The target was the peptidase S24/S26A/S26B/S26C domain-containing protein from Levilinea saccharolytica.

Target sequence: MLKILKVSGFSLEPDFQDGDYVLIARWPGWGPRVGQVVALHQPAYGTLLKRVWSLDPAAGTVEVRGQHPHSVDSRTFGPVPIGSLMGRVIWKISKPAAHPPLKGKGKD

Starting minibinder sequence: MSEEERIQRRIRKIAEFYEAAEEEGDEEFQEFLEKVLERIISIKETDPNYPEKLEKLFEEYEEEMREKFGDKYEKYLKKLQ

A model of the two together, with the target as the first chain:
């Protein structure tokens, strides 16, 4: 029902930045809505975070788009099946404010 | 540092633990962390006094981690340092 994904890349800047974490949720009866950010699996590009641009309920598909000018999204690969959506981003866990790392920082 | 920034940093640490657990294939730890995150969201959505409730939850979660996961918890702490 819940998953954590690490944001990689730039397609949803400035709202989501490389290195942010997002919490992805899916529950019974959930469906995408225009404007939501969703995680999806795309066969050629892997796991992506994109914004829902439009829905086609009759076809069972959505169009997704990034915000960055170089976003690879439905304008490149077309609409995606609703079943390829992993869930909706319900929360962003941002990177800390930029501070100089201390010697021996916690990731050593 | 503001109370909100301290809370955000602790939540981000939980996400870092989750990423490390996923790399190890540690499904038990992933499920535990998912439940902790679920409680955090519920508190933030429903309780106007959520900063105090979250501080208490963070203390409880850390105690539970030591109790249930012991050496695993210490292993993940070293990875994230």
């Amino acid at each position: 029902m819940l998953k954590i994904l690490k944001v990689s890349g730039f397609s949803l800047e400035p709202d989501f930045q490389d290195g942010d974490y997002v919490l992805i949720a899916r529950w019974p009866g959930w469906g995408p809505r225009v404007g939501q950010v969703v995680a999806l699996h795309q066969p050629a590009y892997g796991t992506l975070l994109k914004r829902v641009w439009s829905l086609d309920p009759a076809a069972g598909t959505v169009e997704v788009r990034g915000q960055h000018p170089h976003s690879v999204d439905s304008r490149t690969f077309g609409p995606v099946p609703i079943g390829s959506l992993m869930g909706r981003v319900i929360w962003k866990i941002s990177k800390p404010a930029a501070h100089p790392p201390l010697k021996g920082k916690g990731k050593d | 540092m503001s109370e909100e920034e301290r809370i955000q940093r602790r939540i981000r640490k939980i996400a870092e633990f989750y990423e490390a657990a996923e790399e190890e294939g540690d499904e038990e730890f992933q499920e535990f962390l998912e439940k902790v995150l679920e409680r955090i969201i519920s508190i933030k959505e429903t309780d106007p006094n959520y900063p105090e409730k979250l501080e208490k939850l963070f203390e409880e979660y850390e105690e539970e981690m030591r109790e249930k996961f012991g050496d695993k918890y210490e292993k993940y702490l070293k990875k994230l340092q």

All structures and all effects of mutation were inferred from computational predictions, not measured.

## Mutant 1: E4A

Glu4, in the binder's first helix, made no lasting contact with the target. As a result of E4A, predicted affinity was neither gained nor lost, and the starting design remained the incumbent. Ala4 also stayed clear of the target, which probably explains the tolerance. Elsewhere, binder Tyr18 picked up a contact with target Lys3.

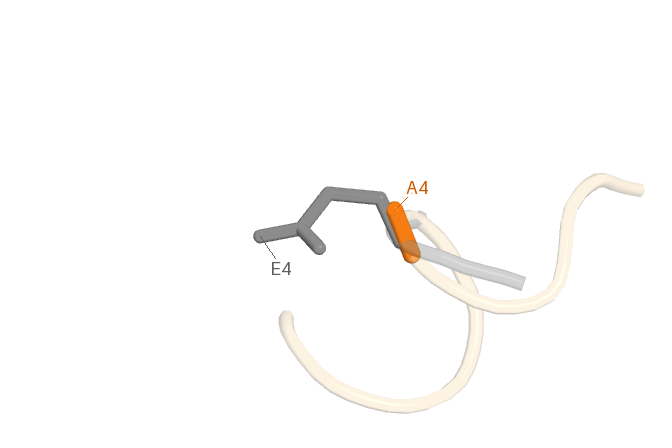
E4A, with the old side chain in gray and the new in orange; target residues, blue in close-ups, are too distant to appear. Here and below, any dashes link polar atoms that lie close in one sampled model; the description keeps to bonds found in a majority of the models.

## Mutant 2: R12M/E19W

In helix 1, binder Arg12 hydrogen-bonded to the backbone of target Gly19 and Ser94 and lay against Tyr21 and the stretch from Ile93 to Pro96. Binder Glu19 formed a salt bridge with target Lys6 and a hydrogen bond with Tyr21. The predicted verdict on R12M/E19W was a severely impaired binder. No reliable pose emerged. Losing both charged groups may have removed important anchors, but the two effects could not be separated.

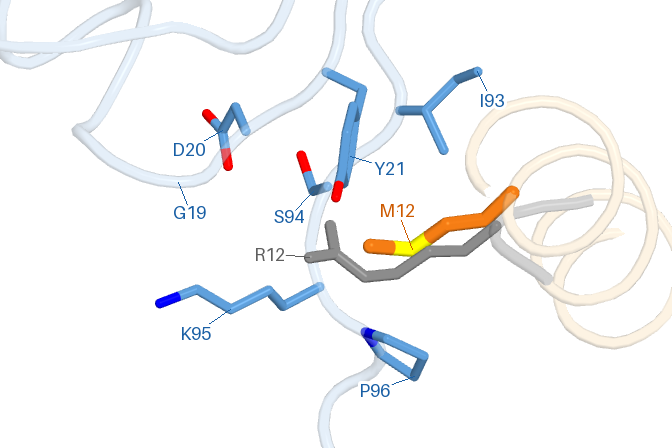
R12M with target Gly19 to Tyr21 and Ile93 to Pro96.

## Mutant 3: R12L

R12L changed only the binder arginine that linked target Gly19 and Ser94. With it in place, the binder was predicted to underperform the incumbent. The mutant could not be placed on the target with confidence. Leucine is shorter and its side chain cannot donate hydrogen bonds, suggesting that hydrophobic bulk alone did not satisfy this site.

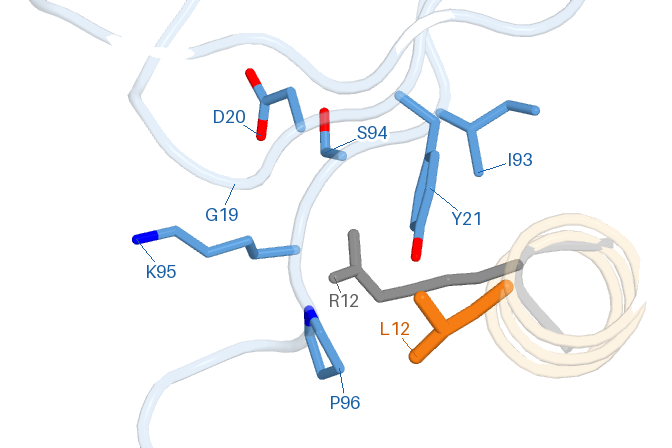
R12L, laid onto the incumbent's pose, with target Gly19 to Tyr21 and Ile93 to Pro96.

## Mutant 4: Y18F/Q81K

Binder Tyr18, in helix 1, rested on target Ile4, while the C-terminal Gln81 had no stable partner on the target. Relative to the incumbent, Y18F/Q81K was expected to bind worse. Its pose was uncertain, so contacts offered no explanation. The missing tyrosine hydroxyl was a plausible cause given its location, but neither mutation was tested alone.

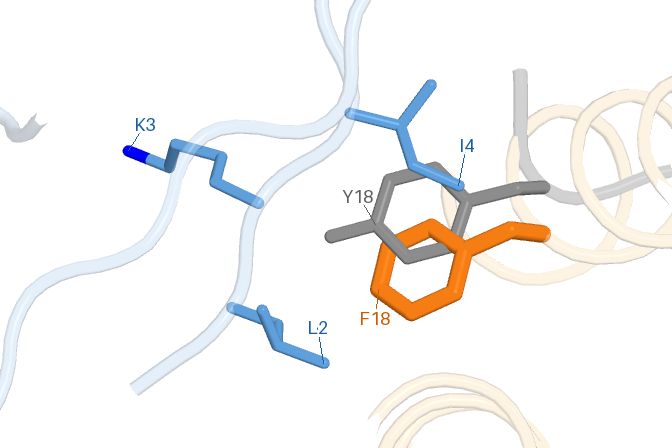
Y18F with target Leu2, Lys3 and Ile4.

## Mutant 5: R12Y

R12Y put an aromatic ring in place of binder Arg12, which bonded to the target backbone at Gly19 and Ser94. The change seemed to help predicted binding, and this mutant became the incumbent.

Tyr12 kept the Gly19 bond and the packing against target Tyr21 and Ile93 to Pro96. Binder Gln8 took over the Ser94 bond, binder Arg9 bonded to the backbone of target Ala97, and binder Glu19 added packing against target Lys6. Tyrosine probably suited the site by combining a broad, rigid surface with a hydrogen-bond donor at its tip.

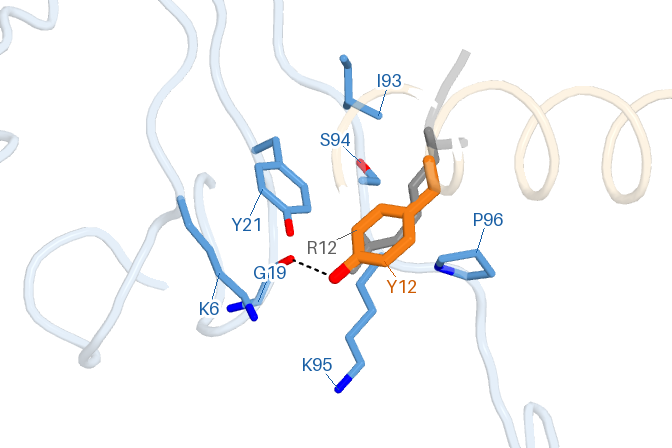
R12Y with target Lys6, Gly19, Tyr21 and Ile93 to Pro96.

## Mutant 6: R9L

Binder Arg9, in helix 1, touched target Pro96 and bonded to the Ala97 backbone. R9L was neutral for predicted binding and was not retained. Leu9 preserved the proline contact without the hydrogen bond, and binder Glu19 lost its packing against target Lys6. The Ala97 bond therefore appeared dispensable.

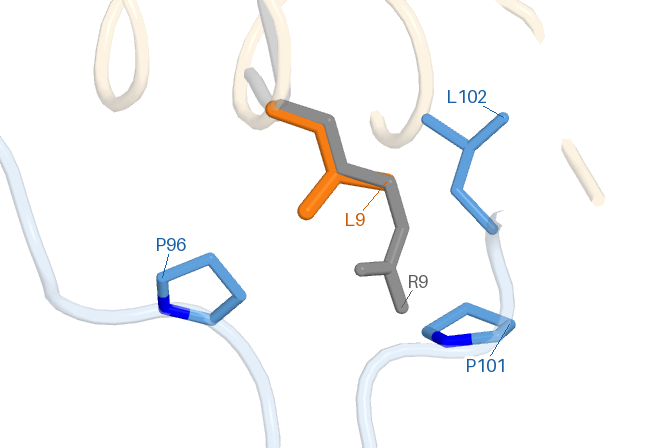
R9L with target Pro96, Pro101 and Leu102.

## Mutant 7: E34N

Binder Glu34, in helix 2, only grazed target Leu2. E34N brought neither a gain nor a loss in computed affinity, and the incumbent stood. Asn34 packed against Leu2 and bonded to its backbone, while binder Glu19 lost both its salt bridge and its packing with target Lys6. These changes may have cancelled out, or each may have mattered little.

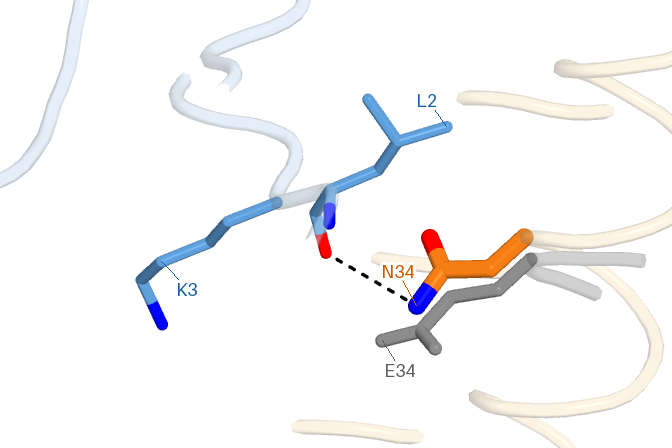
E34N with target Leu2 and Lys3.

## Mutant 8: A15V/E34P

Binder Ala15, in helix 1, sat against target Tyr21, and binder Glu34 brushed target Leu2. The A15V/E34P mutant was judged a much poorer binder in the prediction. It had no dependable pose. The branched valine may have crowded Tyr21, and proline, which lacks a backbone amide hydrogen, may have disrupted helix 2. Either could account for the loss.

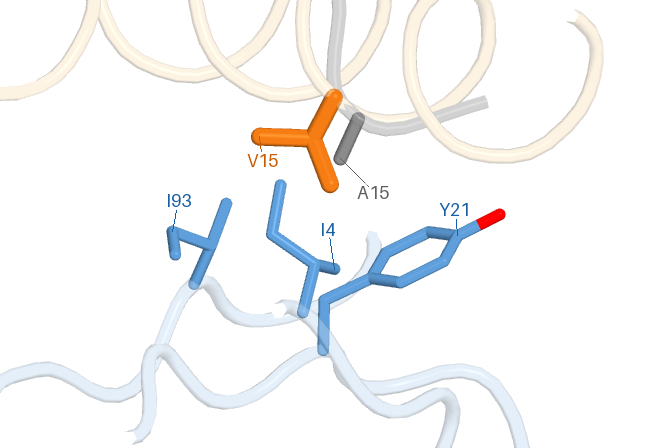
A15V with target Ile4, Tyr21 and Ile93.

## Mutant 9: E19L

Binder Glu19 lay against target Lys6 and Tyr21, forming a salt bridge with the former and a hydrogen bond with the latter. With E19L in place, the modelled binder fell short of the incumbent. Leu19 still touched both residues and also reached target Ile4, but the added packing apparently did not replace the polar interactions. Since E34N had shed the salt bridge without a net penalty, the Tyr21 bond may have been the more valuable one.

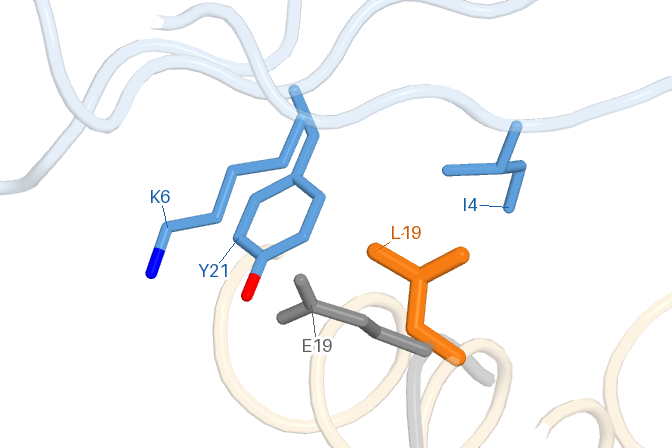
E19L with target Ile4, Lys6 and Tyr21.

## Mutant 10: Q8L

Binder Gln8, in helix 1, hydrogen-bonded to the backbone of target Ser94. Relative to the incumbent, Q8L was predicted to bind about the same, and it was not adopted. Leu8 gave up that bond and leaned on target Pro96, possibly an even exchange of a polar contact for a nonpolar one.

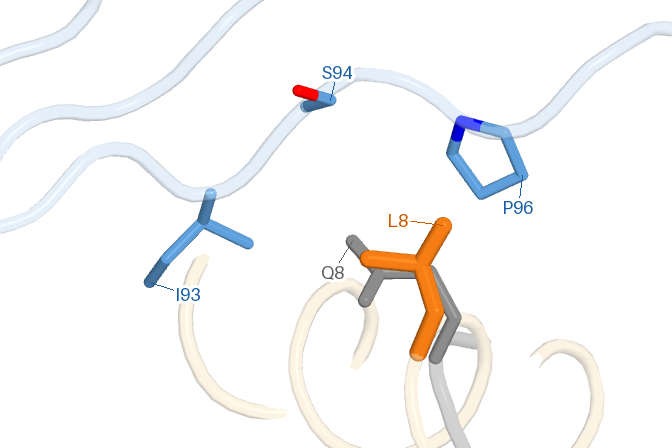
Q8L with target Ile93, Ser94 and Pro96.

## Mutant 11: Y12L/E38L

Binder Tyr12 bonded to target Gly19 and covered Tyr21 and Ile93 to Pro96, while binder Glu38, in helix 2, touched target Leu2. The Y12L/E38L change seemed to hurt predicted binding badly.

Leu38 maintained the Leu2 contact, but Leu12 lost the Gly19 bond and no longer reached Ser94 or Pro96. Binder Arg9 and Ile41 also parted from target Ala97 and Leu23, respectively. Together with R12L, this pointed to position 12 as the likelier cause, although E38L could have contributed.

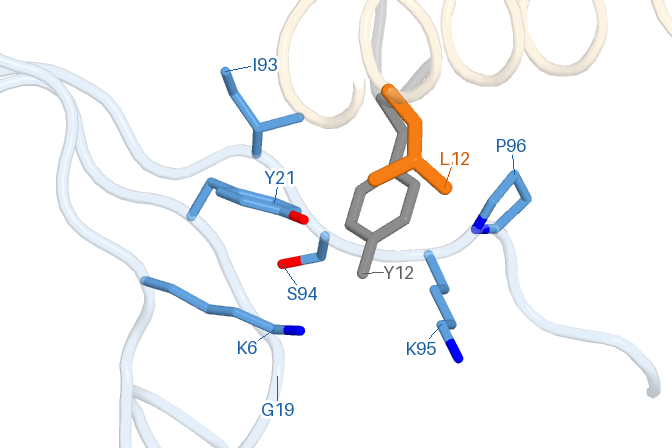
Y12L with target Lys6, Gly19, Tyr21 and Ile93 to Pro96.

## Mutant 12: E4L

Binder Glu4 still lay outside the interface in the incumbent. E4L was neutral for modelled binding and was not kept. Leu4 found no steady partner on the target, and binder Glu19 lost its packing against target Lys6. As with alanine, the side chain at position 4 was probably too remote to matter.

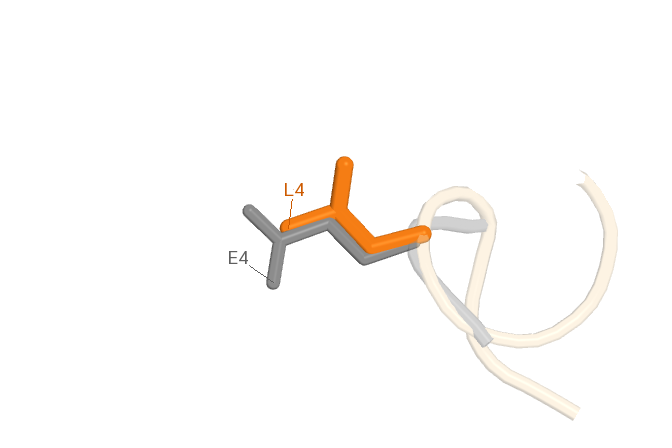
E4L, with no target residue near enough to be drawn.

## Mutant 13: L37Y/I41Q

In helix 2, binder Leu37 contacted target Ile4, and binder Ile41 contacted target Leu23 and Trp91. As a result of L37Y/I41Q, predicted affinity was essentially unchanged, and the incumbent stayed. Tyr37 spread across target Ile4, Leu23, Trp91 and Ile93, Gln41 kept the isoleucine's partners, and binder Glu34 settled against target Leu2. The wider coverage brought no evident benefit, though opposing effects of the two mutations could not be excluded.

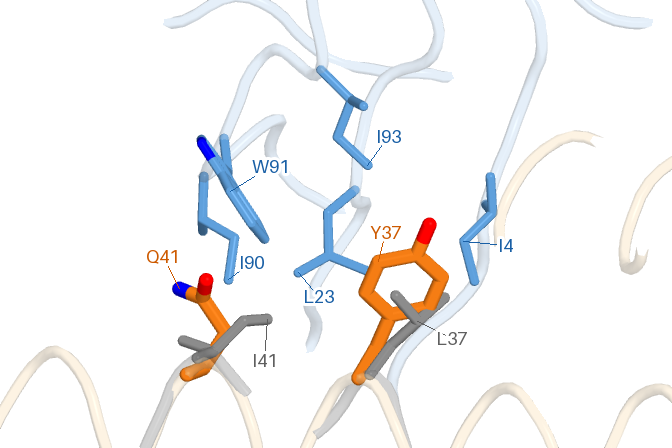
L37Y/I41Q with target Ile4, Leu23, Ile90, Trp91 and Ile93.

## Mutant 14: Y12N

Y12N substituted a small amide for the binder tyrosine that spanned target Gly19, Tyr21 and Ile93 to Pro96. The computed verdict was a greatly impaired binder. No trustworthy arrangement of the complex was obtained. Asparagine can donate hydrogen bonds, but it was probably too short to reach Gly19 while covering the surface that arginine and tyrosine had occupied.

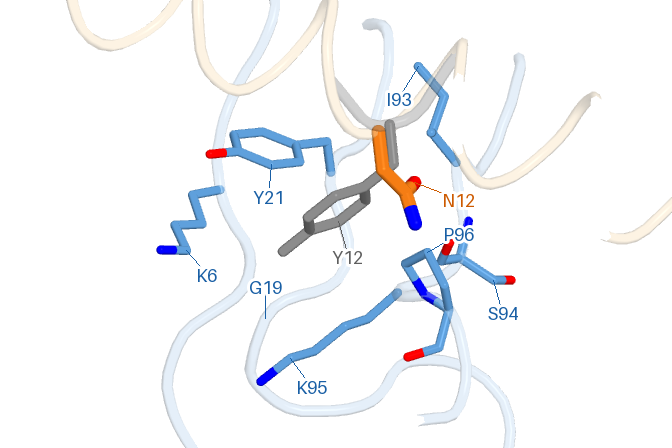
Y12N, laid onto the incumbent's pose, with target Lys6, Gly19, Tyr21 and Ile93 to Pro96.

## Mutant 15: A15Q

Binder Ala15 presented only a methyl group to target Tyr21. With A15Q in place, the binder was predicted to trail the incumbent by a wide margin. Its position on the target was left uncertain. The likely reason was that helix 1 approached the target too closely here to admit a larger side chain, a reading also consistent with A15V/E34P.

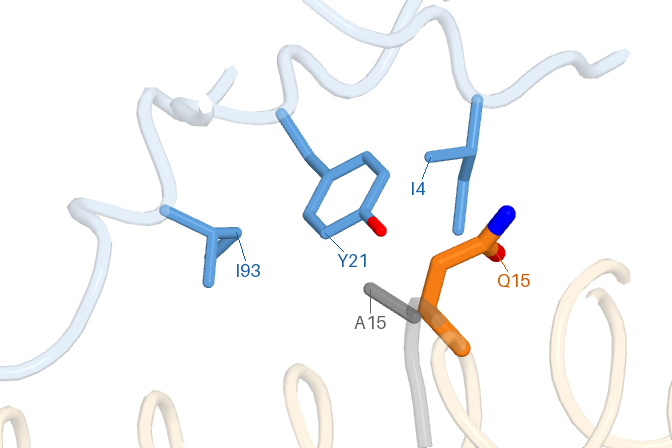
A15Q with target Ile4, Tyr21 and Ile93.

## Mutant 16: I14L/I41K

Binder Ile14, in helix 1, had no persistent target contact, whereas binder Ile41 lay on target Leu23 and Trp91. Relative to the incumbent, I14L/I41K was predicted to bind far better, and both mutations were carried forward alongside R12Y.

Leu14 remained off the interface. Lys41 kept Trp91 and exchanged Leu23 for target Ile90. Binder Leu37 gained contacts with target Trp91 and Ile93, and binder Glu34 with target Leu2, while binder Glu19 lost its packing against target Lys6. Lysine's hydrocarbon stem can lie along nonpolar residues while its charge stays solvated, and Leu14 may have adjusted how the helices fitted together. Neither mutation was isolated, so the gain belonged to the pair.

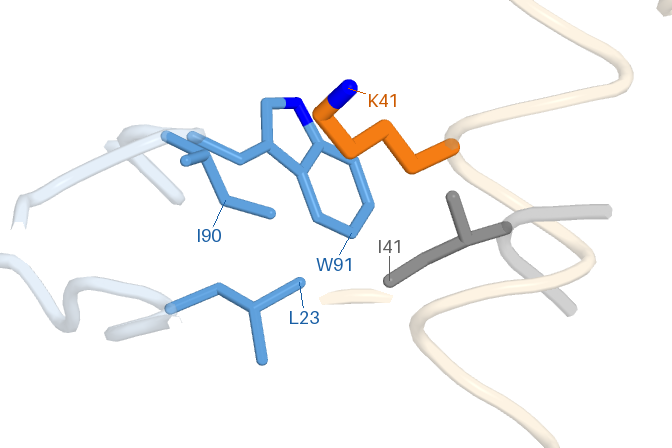
I41K with target Leu23, Ile90 and Trp91.

## Mutant 17: Q8M/E16F

In helix 1, binder Gln8 bonded to the backbone of target Ser94, and binder Glu16 rested against target Tyr21. The Q8M/E16F change seemed to weaken predicted binding. Met8 made no stable contact, and Phe16 only skimmed Tyr21. Binder Leu37 and Ile40 also lost touch with target Ile93 and Trp91, respectively. Because Q8L had given up the Ser94 bond harmlessly, a poor fit of phenylalanine was plausible, though unproven.

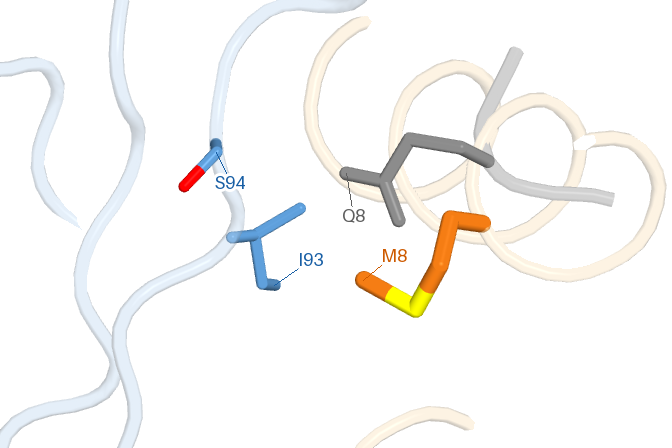
Q8M with target Ile93 and Ser94.

## Mutant 18: E16R

E16R reversed the charge of binder Glu16, which bordered target Tyr21. The mutation was neutral for predicted binding and was not retained. Arg16 lay against the same tyrosine, suggesting that this contact relied on the flexible stem common to both residues and depended little on the sign of the charge.

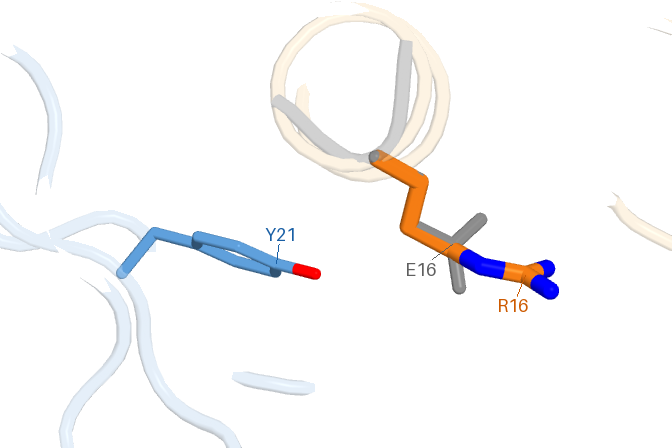
E16R with target Tyr21.

## The final design and the target's preferences

The best design overall carried R12Y/I14L/I41K. It was predicted to bind far better than the starting design, and its interface was modelled with confidence.

Final sequence: MSEEERIQRRIYKLAEFYEAAEEEGDEEFQEFLEKVLERIKSIKETDPNYPEKLEKLFEEYEEEMREKFGDKYEKYLKKLQ

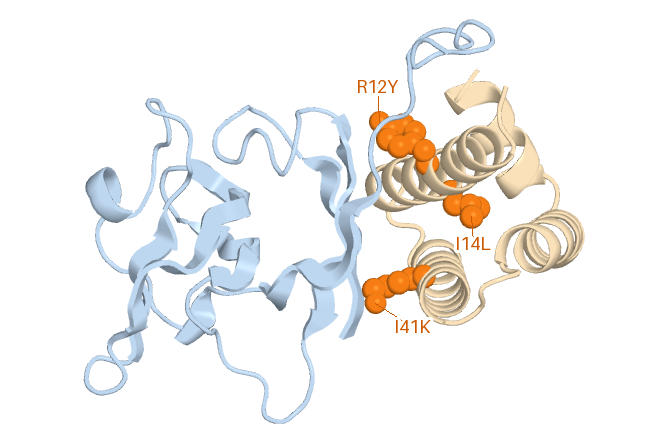
The final complex, with the target in pale blue, the binder in pale orange and the side chains that differ from the start as orange spheres.

On binder helix 1, the predictions favored a large residue at position 12 that could both bond to the backbone of target Gly19 and cover Tyr21 and Ile93 to Pro96, with tyrosine preferred to arginine. They also favored a small alanine at position 15 and a glutamate at position 19 for polar contacts with target Tyr21 and Lys6. Binder Ile11 and Tyr18 added packing against the target's strands.

On helix 2, binder Leu37, Ile40 and Lys41 covered the nonpolar surface formed by target Ile4, Ile90, Trp91 and Ile93, with lysine favored in combination with Leu14. Binder positions 4, 8, 9, 16 and 34 each accepted at least one substitution without a predicted gain or loss.

The predictions disfavored leucine or asparagine at binder position 12, added bulk at position 15 and leucine at position 19. Methionine at 8 or 12, phenylalanine at 16 or 18, tryptophan at 19 and proline within helix 2 appeared only in unfavorable pairs, so the case against each was less certain.